The target is the BRCT domain of DNA ligase from Acidiphilium cryptum.

Target sequence: AAGGALAGKTIVFTGTLESLTRPEAKARAEALGARVTESVSKKTDFVVVGADAGSKAAKAASLGVTVLSEAEFRSLAGLPPG

Starting nanobody, numbered sequentially along the chain: QVQLQESGGGLVQPGGSLRLSCTASESIDSFALIGWYRQISGKERELVARIFTINGNIDYSDSVKGRFTITRDNTKNTVYLQMNSLKRGDTAVYYCNAKSLARGSVGEIWGQGTQVTVSS

Structure prediction before any mutation:
């Protein structure tokens, strides 16, 4: 999408993504205006969960933070569906 | 409290059509994504179709692509799943699912499901 489709959103990536590396995913999110952080908090808008996501995915669930799969993130970011 | 209500399920012969409706208690634009999953007996829920509201992208699973169409009507807070060319393998409980845009709210909402049975 043109411009900042994710502008004002704070995103955390966790686990191993299948088709993107973490740096690629971070760069794509930032290009769309997102702030990428390493810790999940109540200020986090989305947690993108890959394989073996561990404690960050559990924390997202406990805080009511929206969890996206890698495929969902790719669609939001305008990348081909997986 | 956000709610999703499905309707339109039923019994249909192979090759037939059904249209499912999912009515939300608030605007479709309040979600990051909204769509349909299904659970075939004995299997995990799987994606059928979803709309990403931020950019308008639509994902279909490979198993339904070309046969099912997801649409939305924001004036009715409703998302539709038009299912054509139904096969016995499409028999499942179909669930509406949405993920919130609102920071700090409950992130994911499910409907109660509607049964679709494809049988001669």
């Amino acid at each position: 999408a043109a411009g900042g489709a994710l502008a004002g959103k704070t995103i955390v990536f966790t686990g191993t993504l299948e088709s993107l590396t973490r740096p690629e995913a971070k760069a794509r999110a930032e290009a769309l205006g997102a702030r990428v952080t390493e810790s999940v908090s109540k200020k986090t808008d989305f947690v993108v969960v890959g394989a073996d996501a561990g404690s960050k995915a559990a924390k997202a669930a406990s805080l009511g933070v929206t969890v996206l799969s890698e495929a969902e993130f790719r669609s939001l970011a305008g990348l081909p569906p997986g | 409290q956000v709610q999703l209500q499905e309707s339109g399920g039923g019994l249909v012969q192979p090759g037939g059509s059904l249209r499912l409706s999912c009515t939300a208690s608030e605007s479709i634009d309040s979600f990051a994504l909204i769509g349909w999953y299904r659970q075939i007996s004995g299997k995990e829920r799987e994606l059928v179709a979803r709309i990403f509201t931020i950019n308008g992208n639509i994902d279909y699973s490979d198993s339904v692509k070309g046969r099912f169409t997801i649409t939305r009507d924001n004036t009715k807070n409703t998302v539709y799943l038009q299912m054509n060319s139904l096969k016995r393998g499409d028999t499942a409980v179909y669930y509406c699912n949405a993920k919130s845009l609102a920071r700090g709210s409950v992130g994911e909402i499910w409907g109660q499901g509607t049964q679709v049975t494809v049988s001669s």

Every structure and every effect on binding described here is a computed prediction, with no experiment behind it.

## Step 1: F52L+S100G

Q: In the binder's CDR2, F52 rests against target E72, S75 and L76, while in CDR3 the backbone of S100 hydrogen-bonds to target T66. What does F52L+S100G do?

A: It scores level with the starting design, which remains the current lead. L52 still touches S75 and L76, though not E72, and G100 keeps the backbone bond. Neither original side chain seems essential.

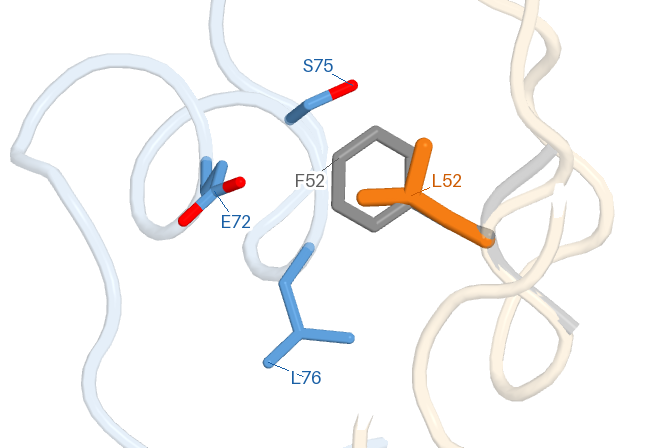
F52L beside target E72, S75 and L76, with the old side chain gray, the new one orange and target residues blue. These views use one predicted model apiece and draw its polar contacts as dashes; the description keeps to bonds found in a majority of the models.

## Step 2: R50T+G107Y

Q: Binder R50, in CDR2, forms a salt bridge with target E72, and G107, in CDR3, has no steady partner. How does R50T+G107Y fare?

A: The pair scores below the current lead, and the binder cannot be placed reliably. Threonine is too short and uncharged to preserve the salt bridge, but the bulky tyrosine could also be responsible.

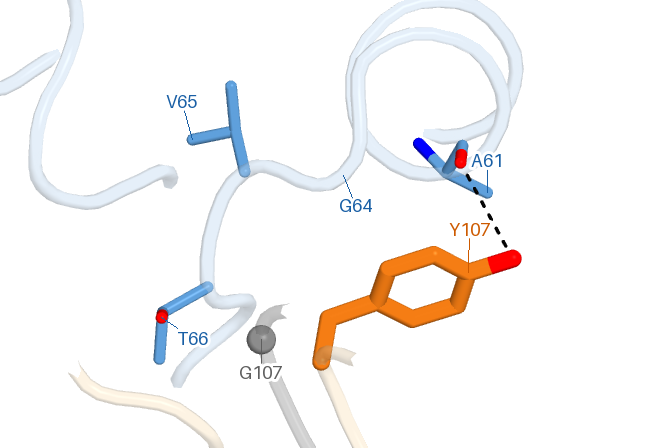
G107Y with target A61, G64, V65 and T66.

## Step 3: L33K+R103W

Q: L33, in the binder's CDR1, lies against target E72. R103, in CDR3, touches target K43, hydrogen-bonds to its backbone and pairs with the charge of target D45. What follows from L33K+R103W?

A: The variant scores below the current lead, with no dependable pose. Tryptophan gives up the charge pairing, and lysine may crowd the other positive groups near E72. Either could matter.

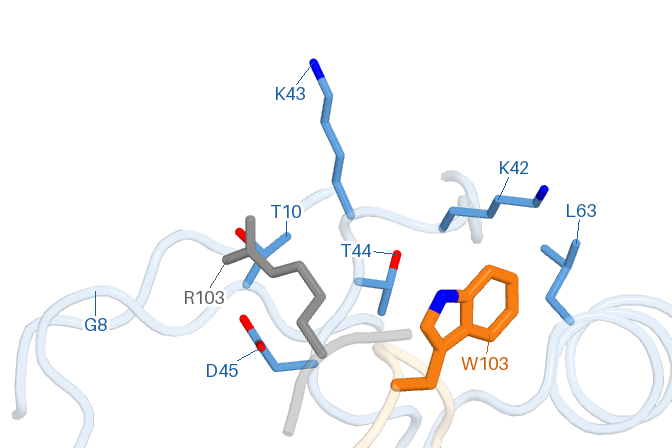
R103W, overlaid on the earlier design's pose, near target K42, K43, T44 and D45.

## Step 4: F52V+N57R

Q: Binder F52 contacts target E72, S75 and L76, and nearby N57 hydrogen-bonds to the backbone of S75. Where does F52V+N57R land?

A: It scores above the starting design and becomes the current lead. V52 keeps S75 and L76, while R57 lies along S75 and bonds to the backbone of target R74 and L79. Arginine's reach to the end of this helix may help, though the replacements are not tested separately.

Elsewhere, binder L101 gains packing on target L68, and R103 on target D45. Binder A32 leaves target F46, K99 stops packing on target T66, and R50 loses its salt bridge.

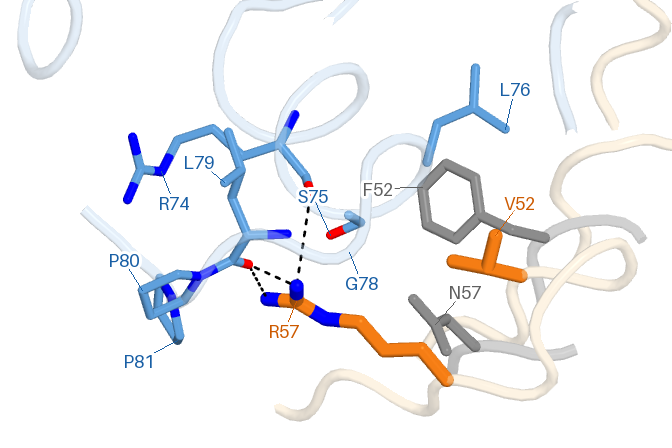
N57R and F52V with target R74, S75, L76 and L79.

## Step 5: L33Y+D59N

Q: Binder L33 sits against target E72, and D59, in CDR2, hydrogen-bonds to target S75. What happens with L33Y+D59N?

A: This scores far below the current lead, and its placement is uncertain. The ring may be too large for the space beside E72, or a neutral amide may be a poorer partner for the serine hydroxyl.

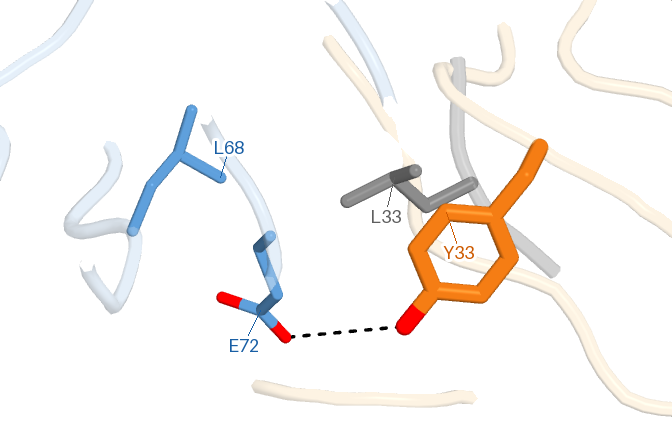
L33Y next to target L68 and E72.

## Step 6: R50K+I54V

Q: In the current lead, binder R50 hydrogen-bonds to target S75, and I54, in CDR2, nestles against target A5 and L76. What is the effect of R50K+I54V?

A: Together they score below the current lead. K50 only grazes target E72, and V54 keeps A5 but loses L76. Both replacements preserve the general chemistry while shortening the side chain, so lost reach is a plausible cause.

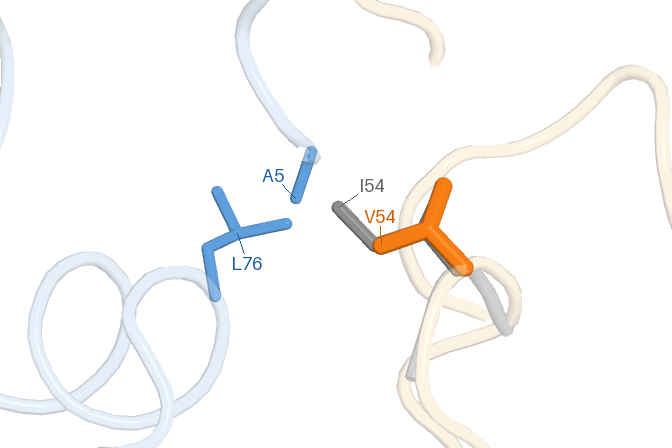
I54V with target A5 and L76.

## Step 7: S100A+R103K

Q: Binder S100 holds target T66 through its backbone. R103 packs against target K43 and D45, with a hydrogen bond to the former's backbone and a salt bridge to the latter. How does S100A+R103K compare?

A: It scores far above the current lead and takes its place. A100 retains the backbone bond. K103 keeps the salt bridge, packs along target K43, T44 and D45, and bonds through its own backbone to D45.

Binder A32 and K99 regain their packing on target F46 and T66, and L101 moves from target F46 and L68 to K9. CDR3 may be settling into a better fit, but the credit cannot be divided between the replacements.

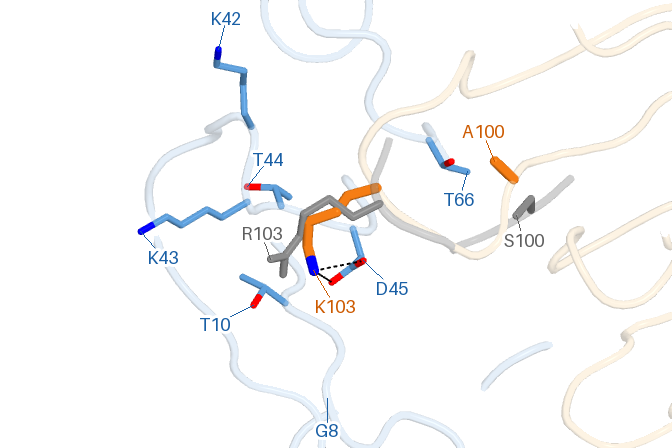
R103K and S100A with target K43, T44, D45 and T66.

## Step 8: K99Q+V106T

Q: In the binder's CDR3, K99 forms a salt bridge with target E72, bonds to the backbone of V67 and packs against T66 and E72. V106 just brushes target G64. What comes of K99Q+V106T?

A: The design scores far below the current lead and has no trustworthy pose. Losing the well-connected lysine's charge is the likelier cause, although T106 may contribute.

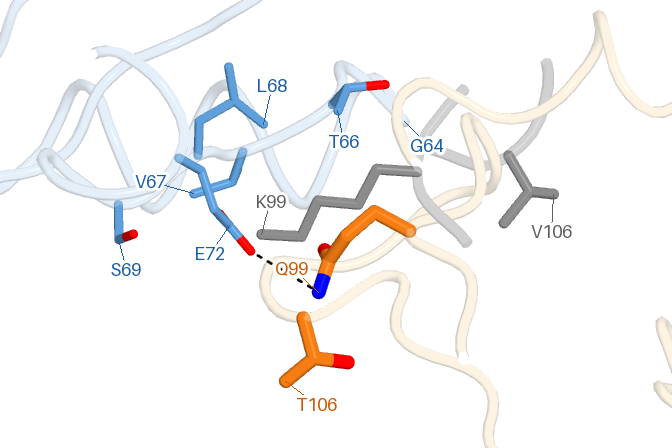
K99Q and V106T with target G64, T66, V67 and E72.

## Step 9: K99I+S105P

Q: Binder K99 links target T66, V67 and E72, while S105, also in CDR3, makes only glancing contact with target G64. What about K99I+S105P?

A: Its score falls far below the current lead's, again without a reliable placement. Isoleucine's side chain can form neither salt bridge nor hydrogen bond, and proline may distort the loop. Both variants lacking K99 point to its importance, though neither isolates it.

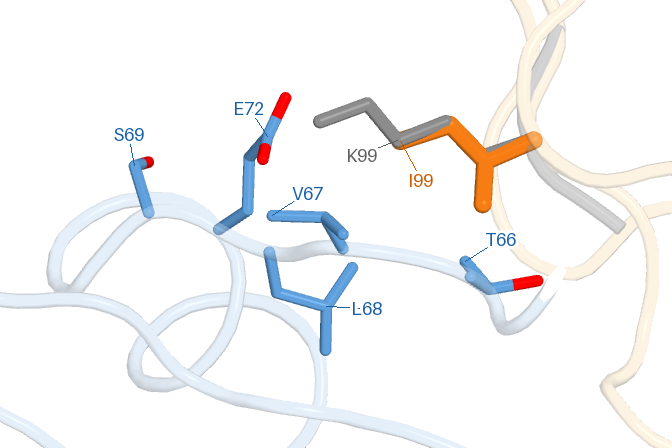
K99I, overlaid on the earlier design's pose, with target T66, V67 and E72.

## Step 10: I54V+A102W

Q: Binder I54 packs against target A5 and L76, and A102, in CDR3, lightly touches target K9 and D45. How does I54V+A102W turn out?

A: The result scores below the current lead. V54 now scarcely reaches A5 and L76, and W102 merely skims K9. Hydrophobic packing appears to thin at one position without the large ring compensating at the other.

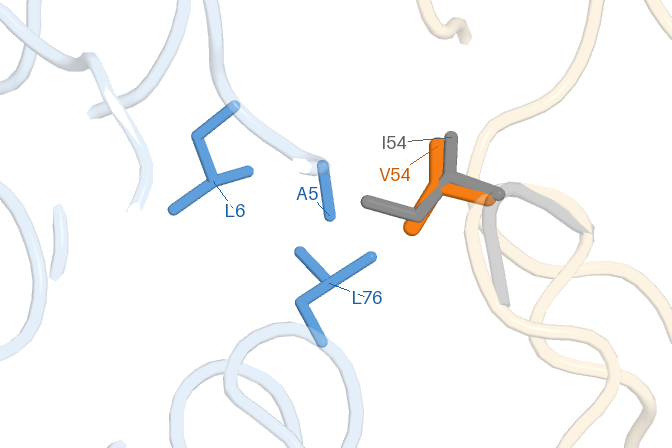
I54V with target A5, L6 and L76.

## Step 11: G107Y

Q: In the current lead, the backbone of binder G107 hydrogen-bonds to target T66 and to the backbone of target G64. What does G107Y do alone?

A: It scores below the current lead. Y107 spreads over target G64, V65, T66 and V67, but both backbone bonds disappear, as does the one from binder K103 to target D45. Glycine probably allows a close main-chain approach worth more than the added packing.

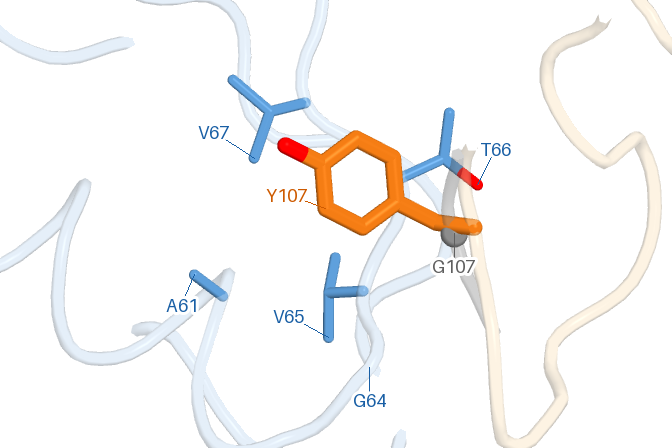
G107Y with target G64, V65, T66 and V67.

## Step 12: I54F+A100D

Q: Binder I54 meets target A5 and L76, and the backbone of A100 bonds to target T66. Where does I54F+A100D leave the design?

A: It scores far below the current lead. F54 keeps both partners, but D100 hardly touches T66. Binder R50 gains packing on target E72, while A32 loses target F46 and N55 loses its bonds to the backbone of target S75 and L76. The ring may displace CDR2, or the aspartate may unsettle CDR3.

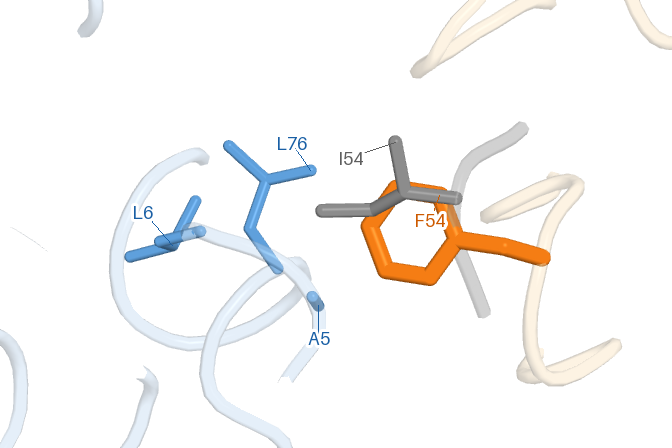
I54F with target A5, L6 and L76.

## Step 13: K103N

Q: Binder K103 lies along target K43, T44 and D45, holding D45 by a salt bridge and a backbone hydrogen bond. What does K103N change?

A: This replacement scores above the current lead and succeeds it. N103 gives up the salt bridge and T44 but keeps the backbone bond and the packing on K43 and D45. It adds hydrogen bonds to D45 and the backbone of K43. A compact amide seems to suit this loop better than a long, charged side chain.

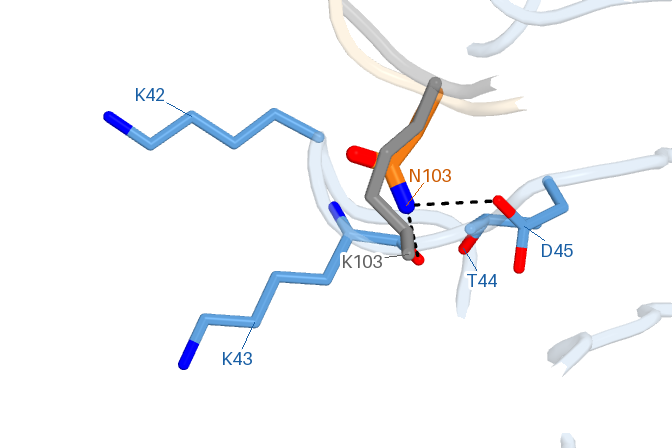
K103N with target K42, K43, T44 and D45.

## Step 14: R57W

Q: Binder R57 rests on target S75 and hydrogen-bonds to the backbone of target L79. How does R57W perform?

A: Tryptophan scores below the current lead. It makes only faint contact with S75, and the L79 bond is gone. Bulk apparently cannot substitute for a flexible hydrogen-bond donor here.

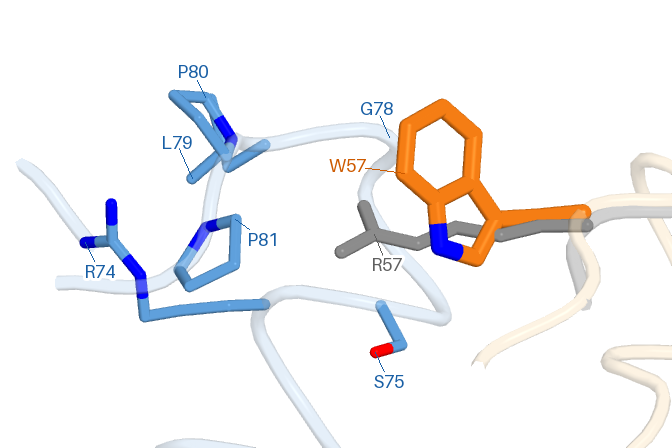
R57W with target R74, S75 and L79.

## Step 15: R50H

Q: In the current lead, binder R50 forms a salt bridge with target E72. What is the result of R50H?

A: The variant scores far below the current lead. H50 is left at the fringe of target E72 and S75. Shorter and mostly neutral, histidine probably lacks both the reach and the charge this site favors.

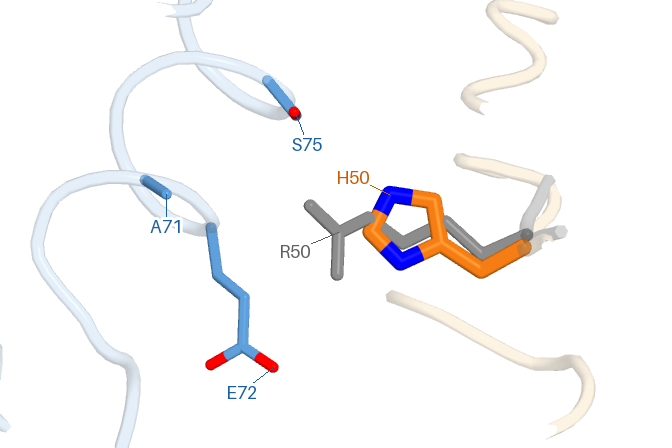
R50H with target A71, E72 and S75.

## Step 16: D59Q

Q: Binder D59 hydrogen-bonds to target S75. What happens with D59Q?

A: It scores far below the current lead, and no convincing pose emerges. Together with the earlier variant carrying D59N, this suggests that the carboxylate matters, perhaps as a stronger hydrogen-bond acceptor. That contact alone does not explain so large a drop.

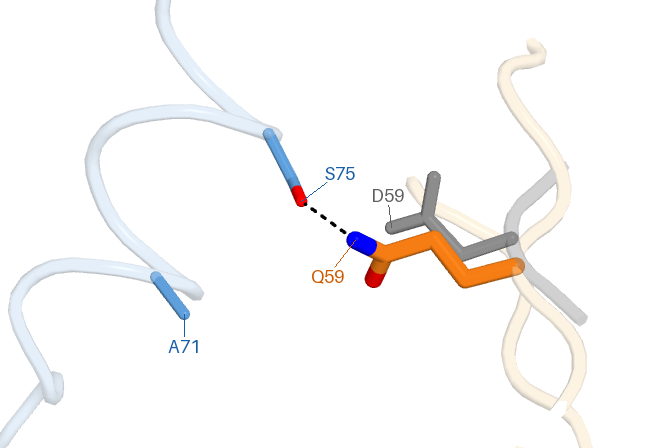
D59Q with target A71 and S75.

## What the target favors

The best design overall comes from step 13 and carries F52V+N57R+S100A+R103N. It scores far above the start, and its interface is predicted with confidence.

Final sequence: QVQLQESGGGLVQPGGSLRLSCTASESIDSFALIGWYRQISGKERELVARIVTINGRIDYSDSVKGRFTITRDNTKNTVYLQMNSLKRGDTAVYYCNAKALANGSVGEIWGQGTQVTVSS

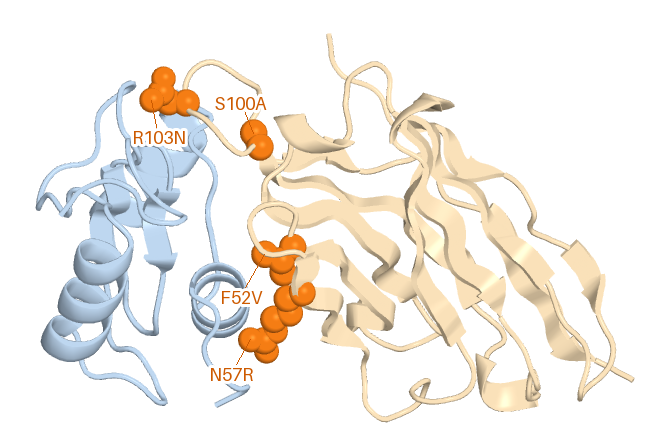
The whole final complex, with the target pale blue, the binder pale orange and the side chains that differ from the start as orange spheres.

Around the target helix bearing E72, S75 and L76, the predictions favor long, positive side chains at binder R50 and K99. Both pair with E72, which binder L33 also touches and framework Y37 hydrogen-bonds. They favor aspartate at binder 59 for S75, and arginine at 57 to reach the backbone of target L79. Medium-sized aliphatic residues, V52 and I54, cover target L76, while binder N55 bonds to the helix backbone.

Along the target's loops, the modelled fit relies heavily on main-chain hydrogen bonds. It favors a small residue at binder 100 facing target T66, glycine at 107 beside target G64, and asparagine at 103 for target K43 and D45.

The clearest things to avoid, each tested alone, are histidine at binder 50, tryptophan at 57, glutamine at 59 and tyrosine at 107. Replacing L33, I54 or K99 also looks unfavorable, though that evidence comes only from paired replacements.